# Fitting a nanobody to RNA polymerase subunit omega

How do you grip a surface that mixes oily side chains, flexible charged groups and exposed backbone? That is the problem at this site on the omega subunit of DNA-directed RNA polymerase from Bacillota, where a helix lies beside a strand.

Target sequence: MMIYPPIDKLVDKTGCKYALVIATAKRAKYLAEKKADMLEELNDTPISYAAKEIYDGKVEIKYGD

Starting nanobody: QVQLVESGGGLVQAGGSLRLSCAASGANSYIDEWTWFRQAPGKEREFVAAVDSDDGGTTYLPSVKGRFTISRDNAKNTVYLQMSSLKPEDTAVYYCGGLKALDESYTTLEFYWGQGTQVTVSS

The two are predicted to dock like this:
Amino acid sequence: MMIYPPIDKLVDKTGCKYALVIATAKRAKYLAEKKADMLEELNDTPISYAAKEIYDGKVEIKYGD
Amino acid sequence: QVQLVESGGGLVQAGGSLRLSCAASGANSYIDEWTWFRQAPGKEREFVAAVDSDDGGTTYLPSVKGRFTISRDNAKNTVYLQMSSLKPEDTAVYYCGGLKALDESYTTLEFYWGQGTQVTVSS
Repeated sequence: MMIYPPIDKLVDKTGCKYALVIATAKRAKYLAEKKADMLEELNDTPISYAAKEIYDGKVEIKYGD
Repeated sequence: QVQLVESGGGLVQAGGSLRLSCAASGANSYIDEWTWFRQAPGKEREFVAAVDSDDGGTTYLPSVKGRFTISRDNAKNTVYLQMSSLKPEDTAVYYCGGLKALDESYTTLEFYWGQGTQVTVSS
């Protein structure tokens, strides 16, 4: 199993690391419910896939103005 | 733009109770997940509790479970934190947070913080 970066490494000093944790969980829940076949084919978990998406910039978290 | 405003903080004796409130306002201000965080002087901000606006699911920091209850009122766009059996170590500035999804697949999200409300528990 490939080790993905810990959530802590995805947060910069100006961002909120807890926002990242919550967003990852929400995206992972969506993936588990709507994209289970894709995850099974990739042999990945919802949370690991979601964390990778955020790290790669495929899921964007904005801090409100 | 969503704004979060906390209230209900104050000074309380150990063993006492407080209820914190946080209201969201602004256009399109529906919050998908509410959170409470706290930060004691010289410490990192820590997660306290969260509630999902749709299904009401809750999560708690282990040290507050059984003493604190998070709840929401979707009609008032408000989250609450009922704090009971307060201890001096609960002393902190408490911050409301809200995560808003901008799309149905949760690929673009915004996170908002309030200004904080002080809770002081004296021994």

All structures and binding outcomes here come from computation, not experiment. Residues are numbered sequentially along each chain, without an antibody scheme. Each round makes substitutions in the best design so far.

## CDR1 and CDR2 at the target helix

Round 1. True or false: E33Y+D55T makes the nanobody a weaker binder.

Result: False; predicted binding barely shifts. In CDR1, tyrosine keeps the contact with target I22 but loses glutamate's packing and salt bridge with target K26. In CDR2, threonine gives up the salt bridge to target K29, and binder Y106 also slips off target Y30. These bridges appear dispensable, but the starting design stays.

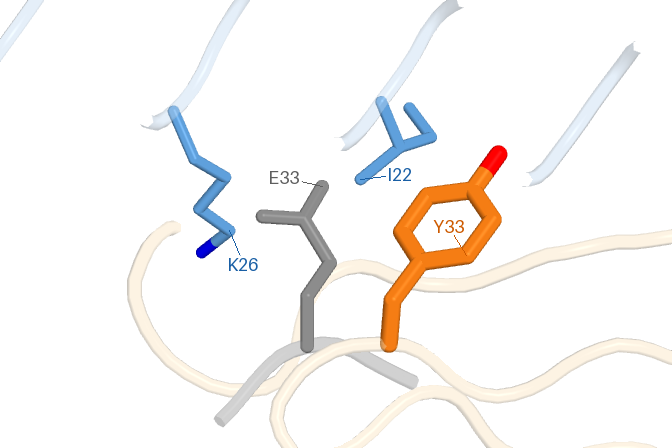
E33Y beside target I22 and K26, with the old side chain gray, the new one orange and target residues blue. In every panel, a dashed line is a polar contact in that particular model; a bond that most other predictions lack is treated as absent in the text.

Round 2. Does E33V make the binder stick better?

Result: No, modelled binding stays roughly where it was. Valine still touches target I22 and K26 but cannot form a salt bridge. Binder D54 pairs with that lysine instead and binder W113 meets target T14, which may compensate. Valine is not kept.

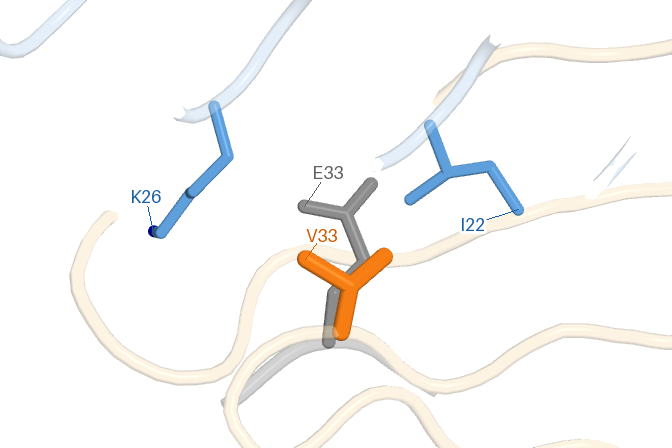
E33V with target I22 and K26.

## CDR3 and its surroundings

Round 3. How would binding shift if the binder took on L109F?

Result: It is predicted to strengthen. Leucine at this CDR3 position holds on through backbone hydrogen bonds to target E60 and K62. Phenylalanine preserves them and adds packing against target A23, K26, V59 and I61. Its broad nonpolar ring probably fills the space between helix and strand more fully. L109F is carried forward.

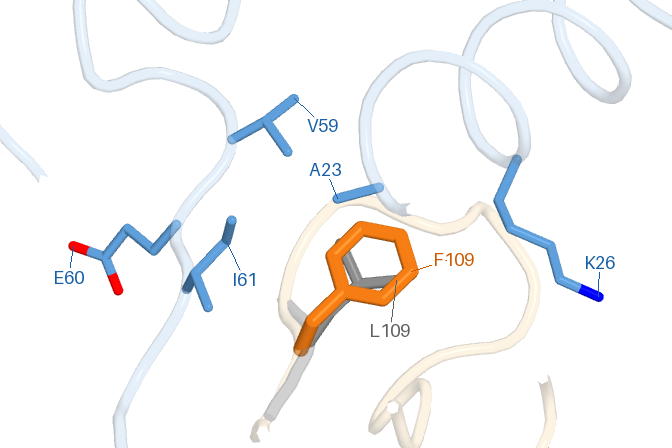
L109F among target A23, K26, V59, E60 and I61.

Round 4. Does Y112F weaken the interaction?

Result: No, the computed interaction is essentially unaffected. This CDR3 tyrosine rests on target G64, which phenylalanine only grazes. The hydroxyl seems to contribute little, and tyrosine stays.

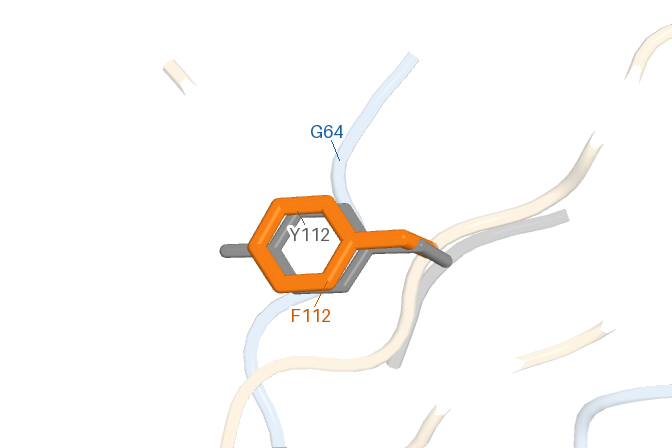
Y112F next to target G64.

Round 5. True or false: D32G+T108V loosens the binder's hold.

Result: False; predicted binding hardly moves. The hydrogen bond from CDR1 position 32 to target K26 uses backbone, so glycine retains it. In CDR3, valine skims target E60 and K62 as threonine does. Binder D54 gains a salt bridge to target K26, while binder F109 loses target I61. Neither substitution is kept.

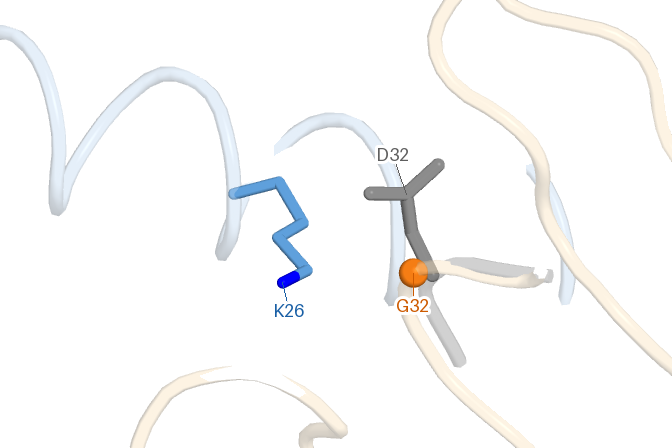
D32G near target K26.

Round 6. Would you expect Y106W+E110P to improve the grip?

Result: No, predicted binding becomes far worse. Beforehand, binder Y106 lies against target K26 and Y30, and binder E110 against target K62. Afterwards the binder cannot be placed reliably, so there are no new contacts to read. Tryptophan may be too bulky, or proline may distort the CDR3 stretch that pairs with the target strand. The effects cannot be separated, and both substitutions are dropped.

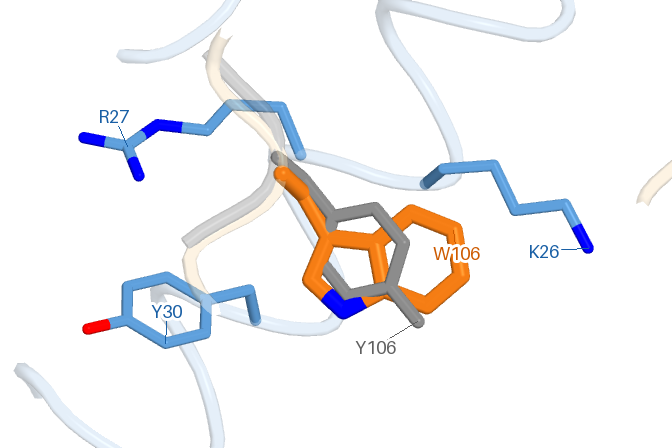
Y106W with target K26, R27 and Y30.

Round 7. What happens to binding with T108H+E110R?

Result: It is expected to strengthen. In CDR3, histidine settles against target E60, which threonine only brushes. Arginine keeps glutamate's contact with target K62, reaches target G64 and hydrogen-bonds to its backbone. These gains apparently outweigh putting a positive charge near that lysine, though neither substitution can be credited alone. Both join L109F in the best design so far.

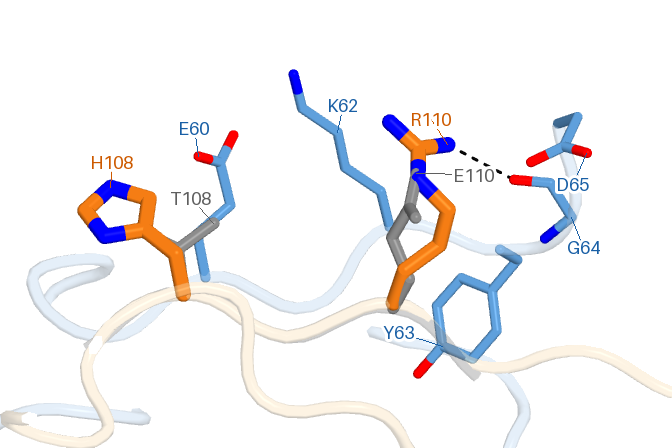
T108H+E110R alongside target E60, K62, Y63, G64 and D65.

Round 8. Does D55Y+Y106G weaken the interaction?

Result: Yes, the modelled interaction is much weaker. The new CDR2 tyrosine leans on target K29, which aspartate hardly reaches. Glycine at 106, however, loses the ring's packing on target K26 and Y30 and merely grazes target R27 and V59. Elsewhere, binder R45 gains target T14 and binder A50 loses target Y18. The missing ring and a floppier CDR3 are plausible causes, but D55Y may share the blame. The pair is discarded.

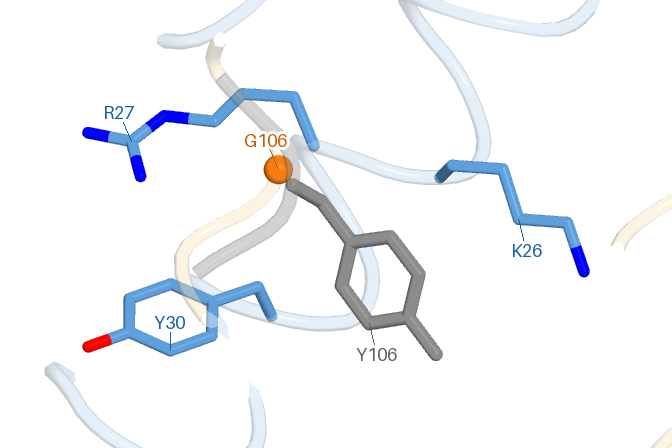
Y106G with target K26, R27 and Y30.

## The helix face and the CDR2 rim

Round 9. True or false: T59N makes for a weaker binder.

Result: False; computed binding is about the same. This CDR2 threonine scarcely meets target Y18, and asparagine makes no lasting contact, so there seems little to lose. Threonine stays.

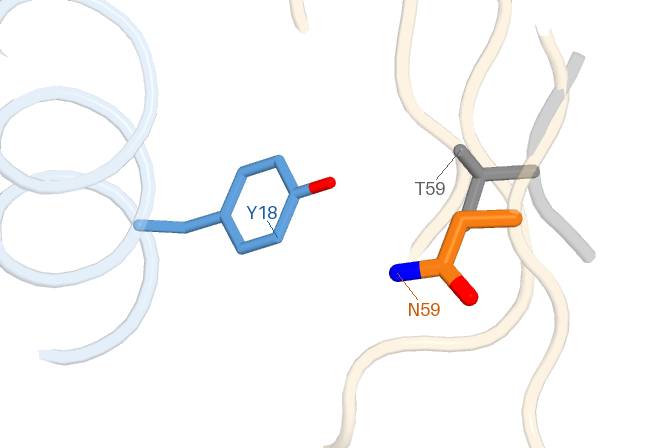
T59N near target Y18.

Round 10. Does E33N help the binder stick?

Result: Yes, predicted binding improves. In the best design so far, binder E33 touches target I22 but no longer bridges to target K26. Asparagine touches the same isoleucine, so the contacts do not explain the gain. Perhaps a compact, neutral amide sits more easily than a charge beside this nonpolar residue. Polarity may matter too, since valine brings no gain in the starting design. E33N is carried forward.

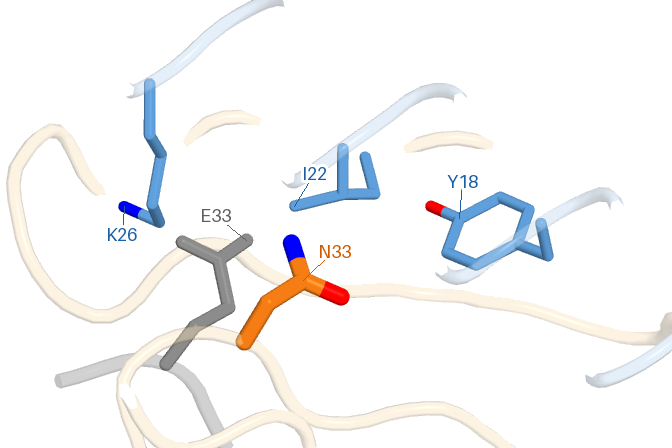
E33N with target Y18, I22 and K26.

Round 11. How would binding respond to G57E?

Result: It is predicted not to shift. Neither glycine nor glutamate at this CDR2 position holds a target contact, so the added charge probably faces solvent. It is not adopted.

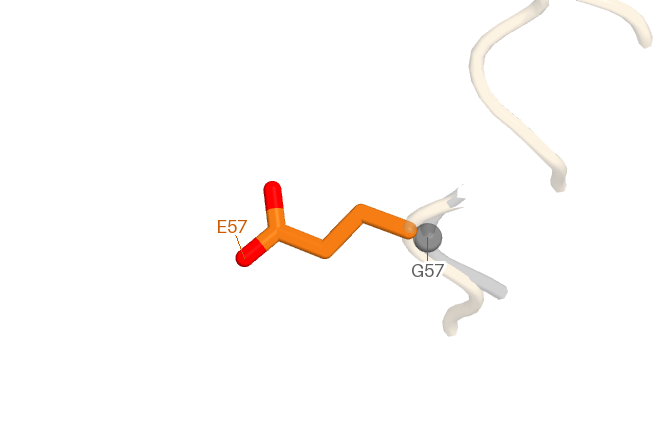
G57E, with no target residue close enough to draw.

## Between the target helix and strand

Round 12. Does F109Y weaken the interaction?

Result: Yes, the computed interaction weakens. Tyrosine retains the backbone pairing with target E60 and K62 and the packing on target A23, V59 and I61. It adds a hydrogen bond to the backbone of target A23 but loses contact with target K26. Burying a hydroxyl means stripping away its water, a cost the new bond may not repay. Phenylalanine stays.

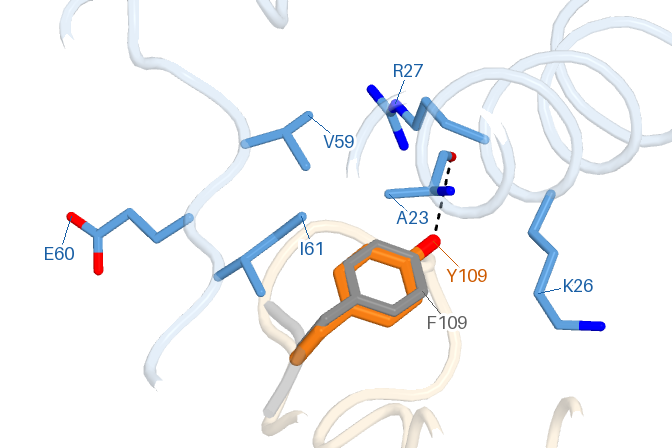
F109Y among target A23, K26, R27, V59, E60 and I61.

## The loops around the target helix

Round 13. True or false: G56D weakens binding.

Result: False; the prediction barely changes. This CDR2 position has no stable target contact as glycine or aspartate, leaving the acid without a partner across the interface. Glycine remains.

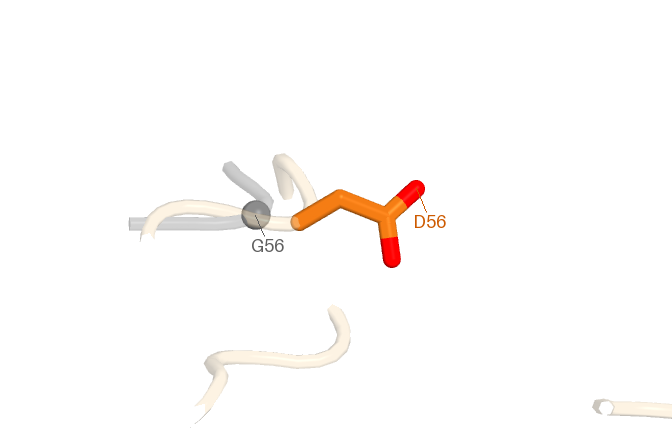
G56D, with no target residue near enough to show.

Round 14. Does N28S give a better grip?

Result: No, expected binding stays about level. One small polar side chain replaces another in CDR1, and neither engages the target steadily. The substitution is left out.

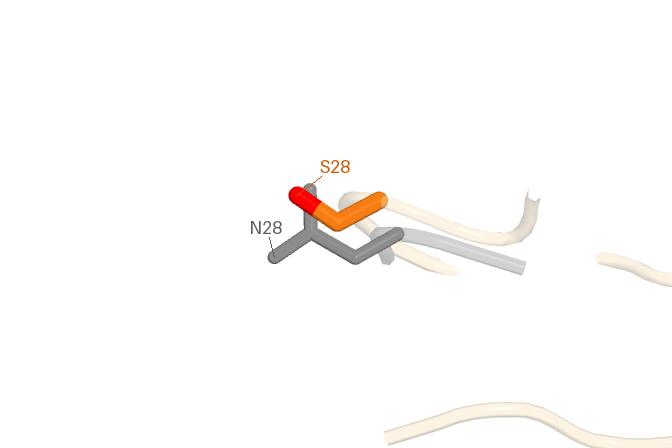
N28S, with no target residue within drawing range.

Round 15. How would binding shift with N28S+G57E together?

Result: It is predicted to hold steady. These CDR1 and CDR2 positions lack persistent target contacts before and after, and the pair is as neutral as each substitution alone. Neither is retained.

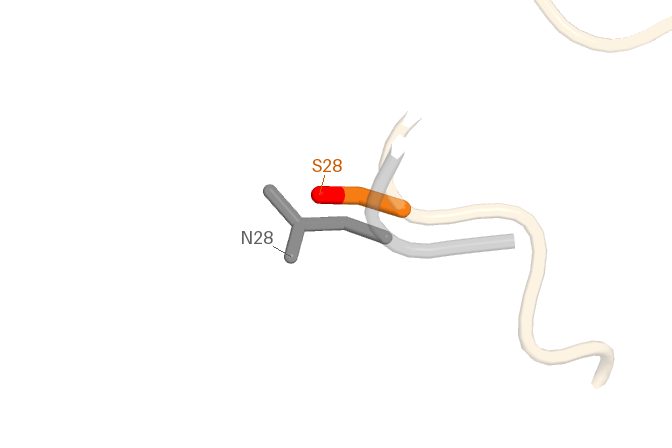
N28S, with no target residue close enough to appear.

Round 16. Does N33Y weaken the interaction?

Result: Yes, modelled binding weakens. Both CDR1 side chains touch target I22, but with tyrosine present, binder A50 loses its packing on target Y18. The larger ring may nudge neighboring surfaces apart. This fits round 1, where the tyrosine design only matches one carrying glutamate; asparagine sets a higher bar, and it stays.

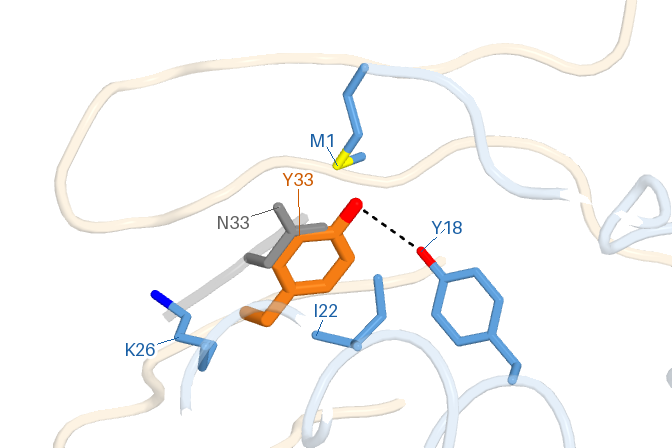
N33Y with target M1, Y18, I22 and K26.

Round 17. True or false: G56D+E104Y makes the nanobody bind less well.

Result: False; computed binding is little changed. CDR2 position 56 still finds no steady partner, and tyrosine at CDR3 position 104 only brushes target Y30, as glutamate does. Binder Y106 loses its contact with target Y30 at no evident net cost. The pair is set aside.

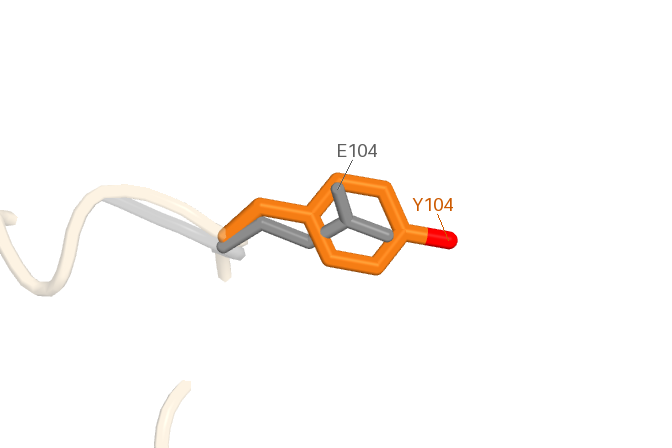
E104Y, with no target residue near enough to draw.

Round 18. Does D54E make the binder stick better?

Result: No, predicted binding stays much the same. This CDR2 aspartate has only a glancing contact with target K26, and glutamate, despite its longer reach, forms no lasting one. Aspartate stays.

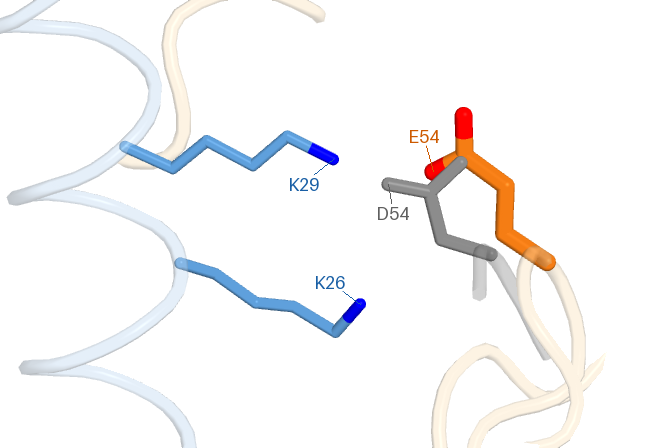
D54E with target K26 and K29.

## The whole interface

The best design overall carries E33N+T108H+L109F+E110R. It is predicted to bind far better than the starting nanobody, and its interface is modelled with confidence.

Final sequence: QVQLVESGGGLVQAGGSLRLSCAASGANSYIDNWTWFRQAPGKEREFVAAVDSDDGGTTYLPSVKGRFTISRDNAKNTVYLQMSSLKPEDTAVYYCGGLKALDESYTHFRFYWGQGTQVTVSS

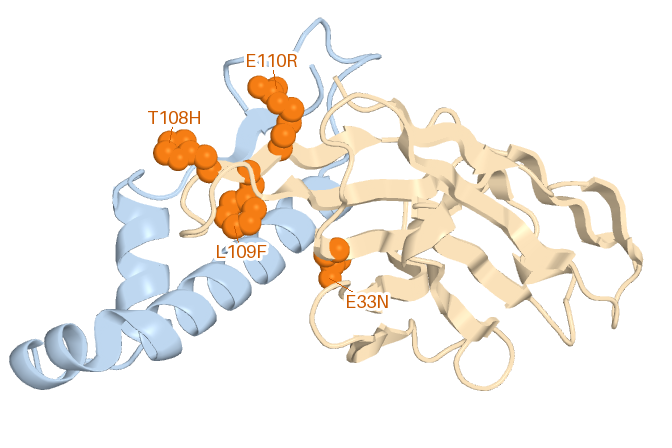
The final complex, with the target pale blue, the binder pale orange and side chains that differ from the start as orange spheres.

The predictions favor a CDR3 that pairs with the target strand, using the backbone of binder T107, F109 and F111 against target E60, K62 and G64. Binder position 109 does best with a nonpolar aromatic ring between helix and strand. Histidine at 108 and arginine at 110 are favored as a pair, and tyrosine at 106, against target K26 and Y30, looks worth preserving.

Along the helix, binder F37 and F47 cover target Y18, and binder L99 meets target I22 and A23, all with hydrophobic side chains, though these positions are untested. At binder position 33, small, neutral, polar asparagine is the best option tried.

The predictions argue against a hydroxyl on the ring at 109 or a bulky ring at 33. They also suggest caution with glycine or tryptophan at 106 and proline at 110, each tested only in a pair. Extra acidic side chains on the CDR2 rim bring no predicted gain.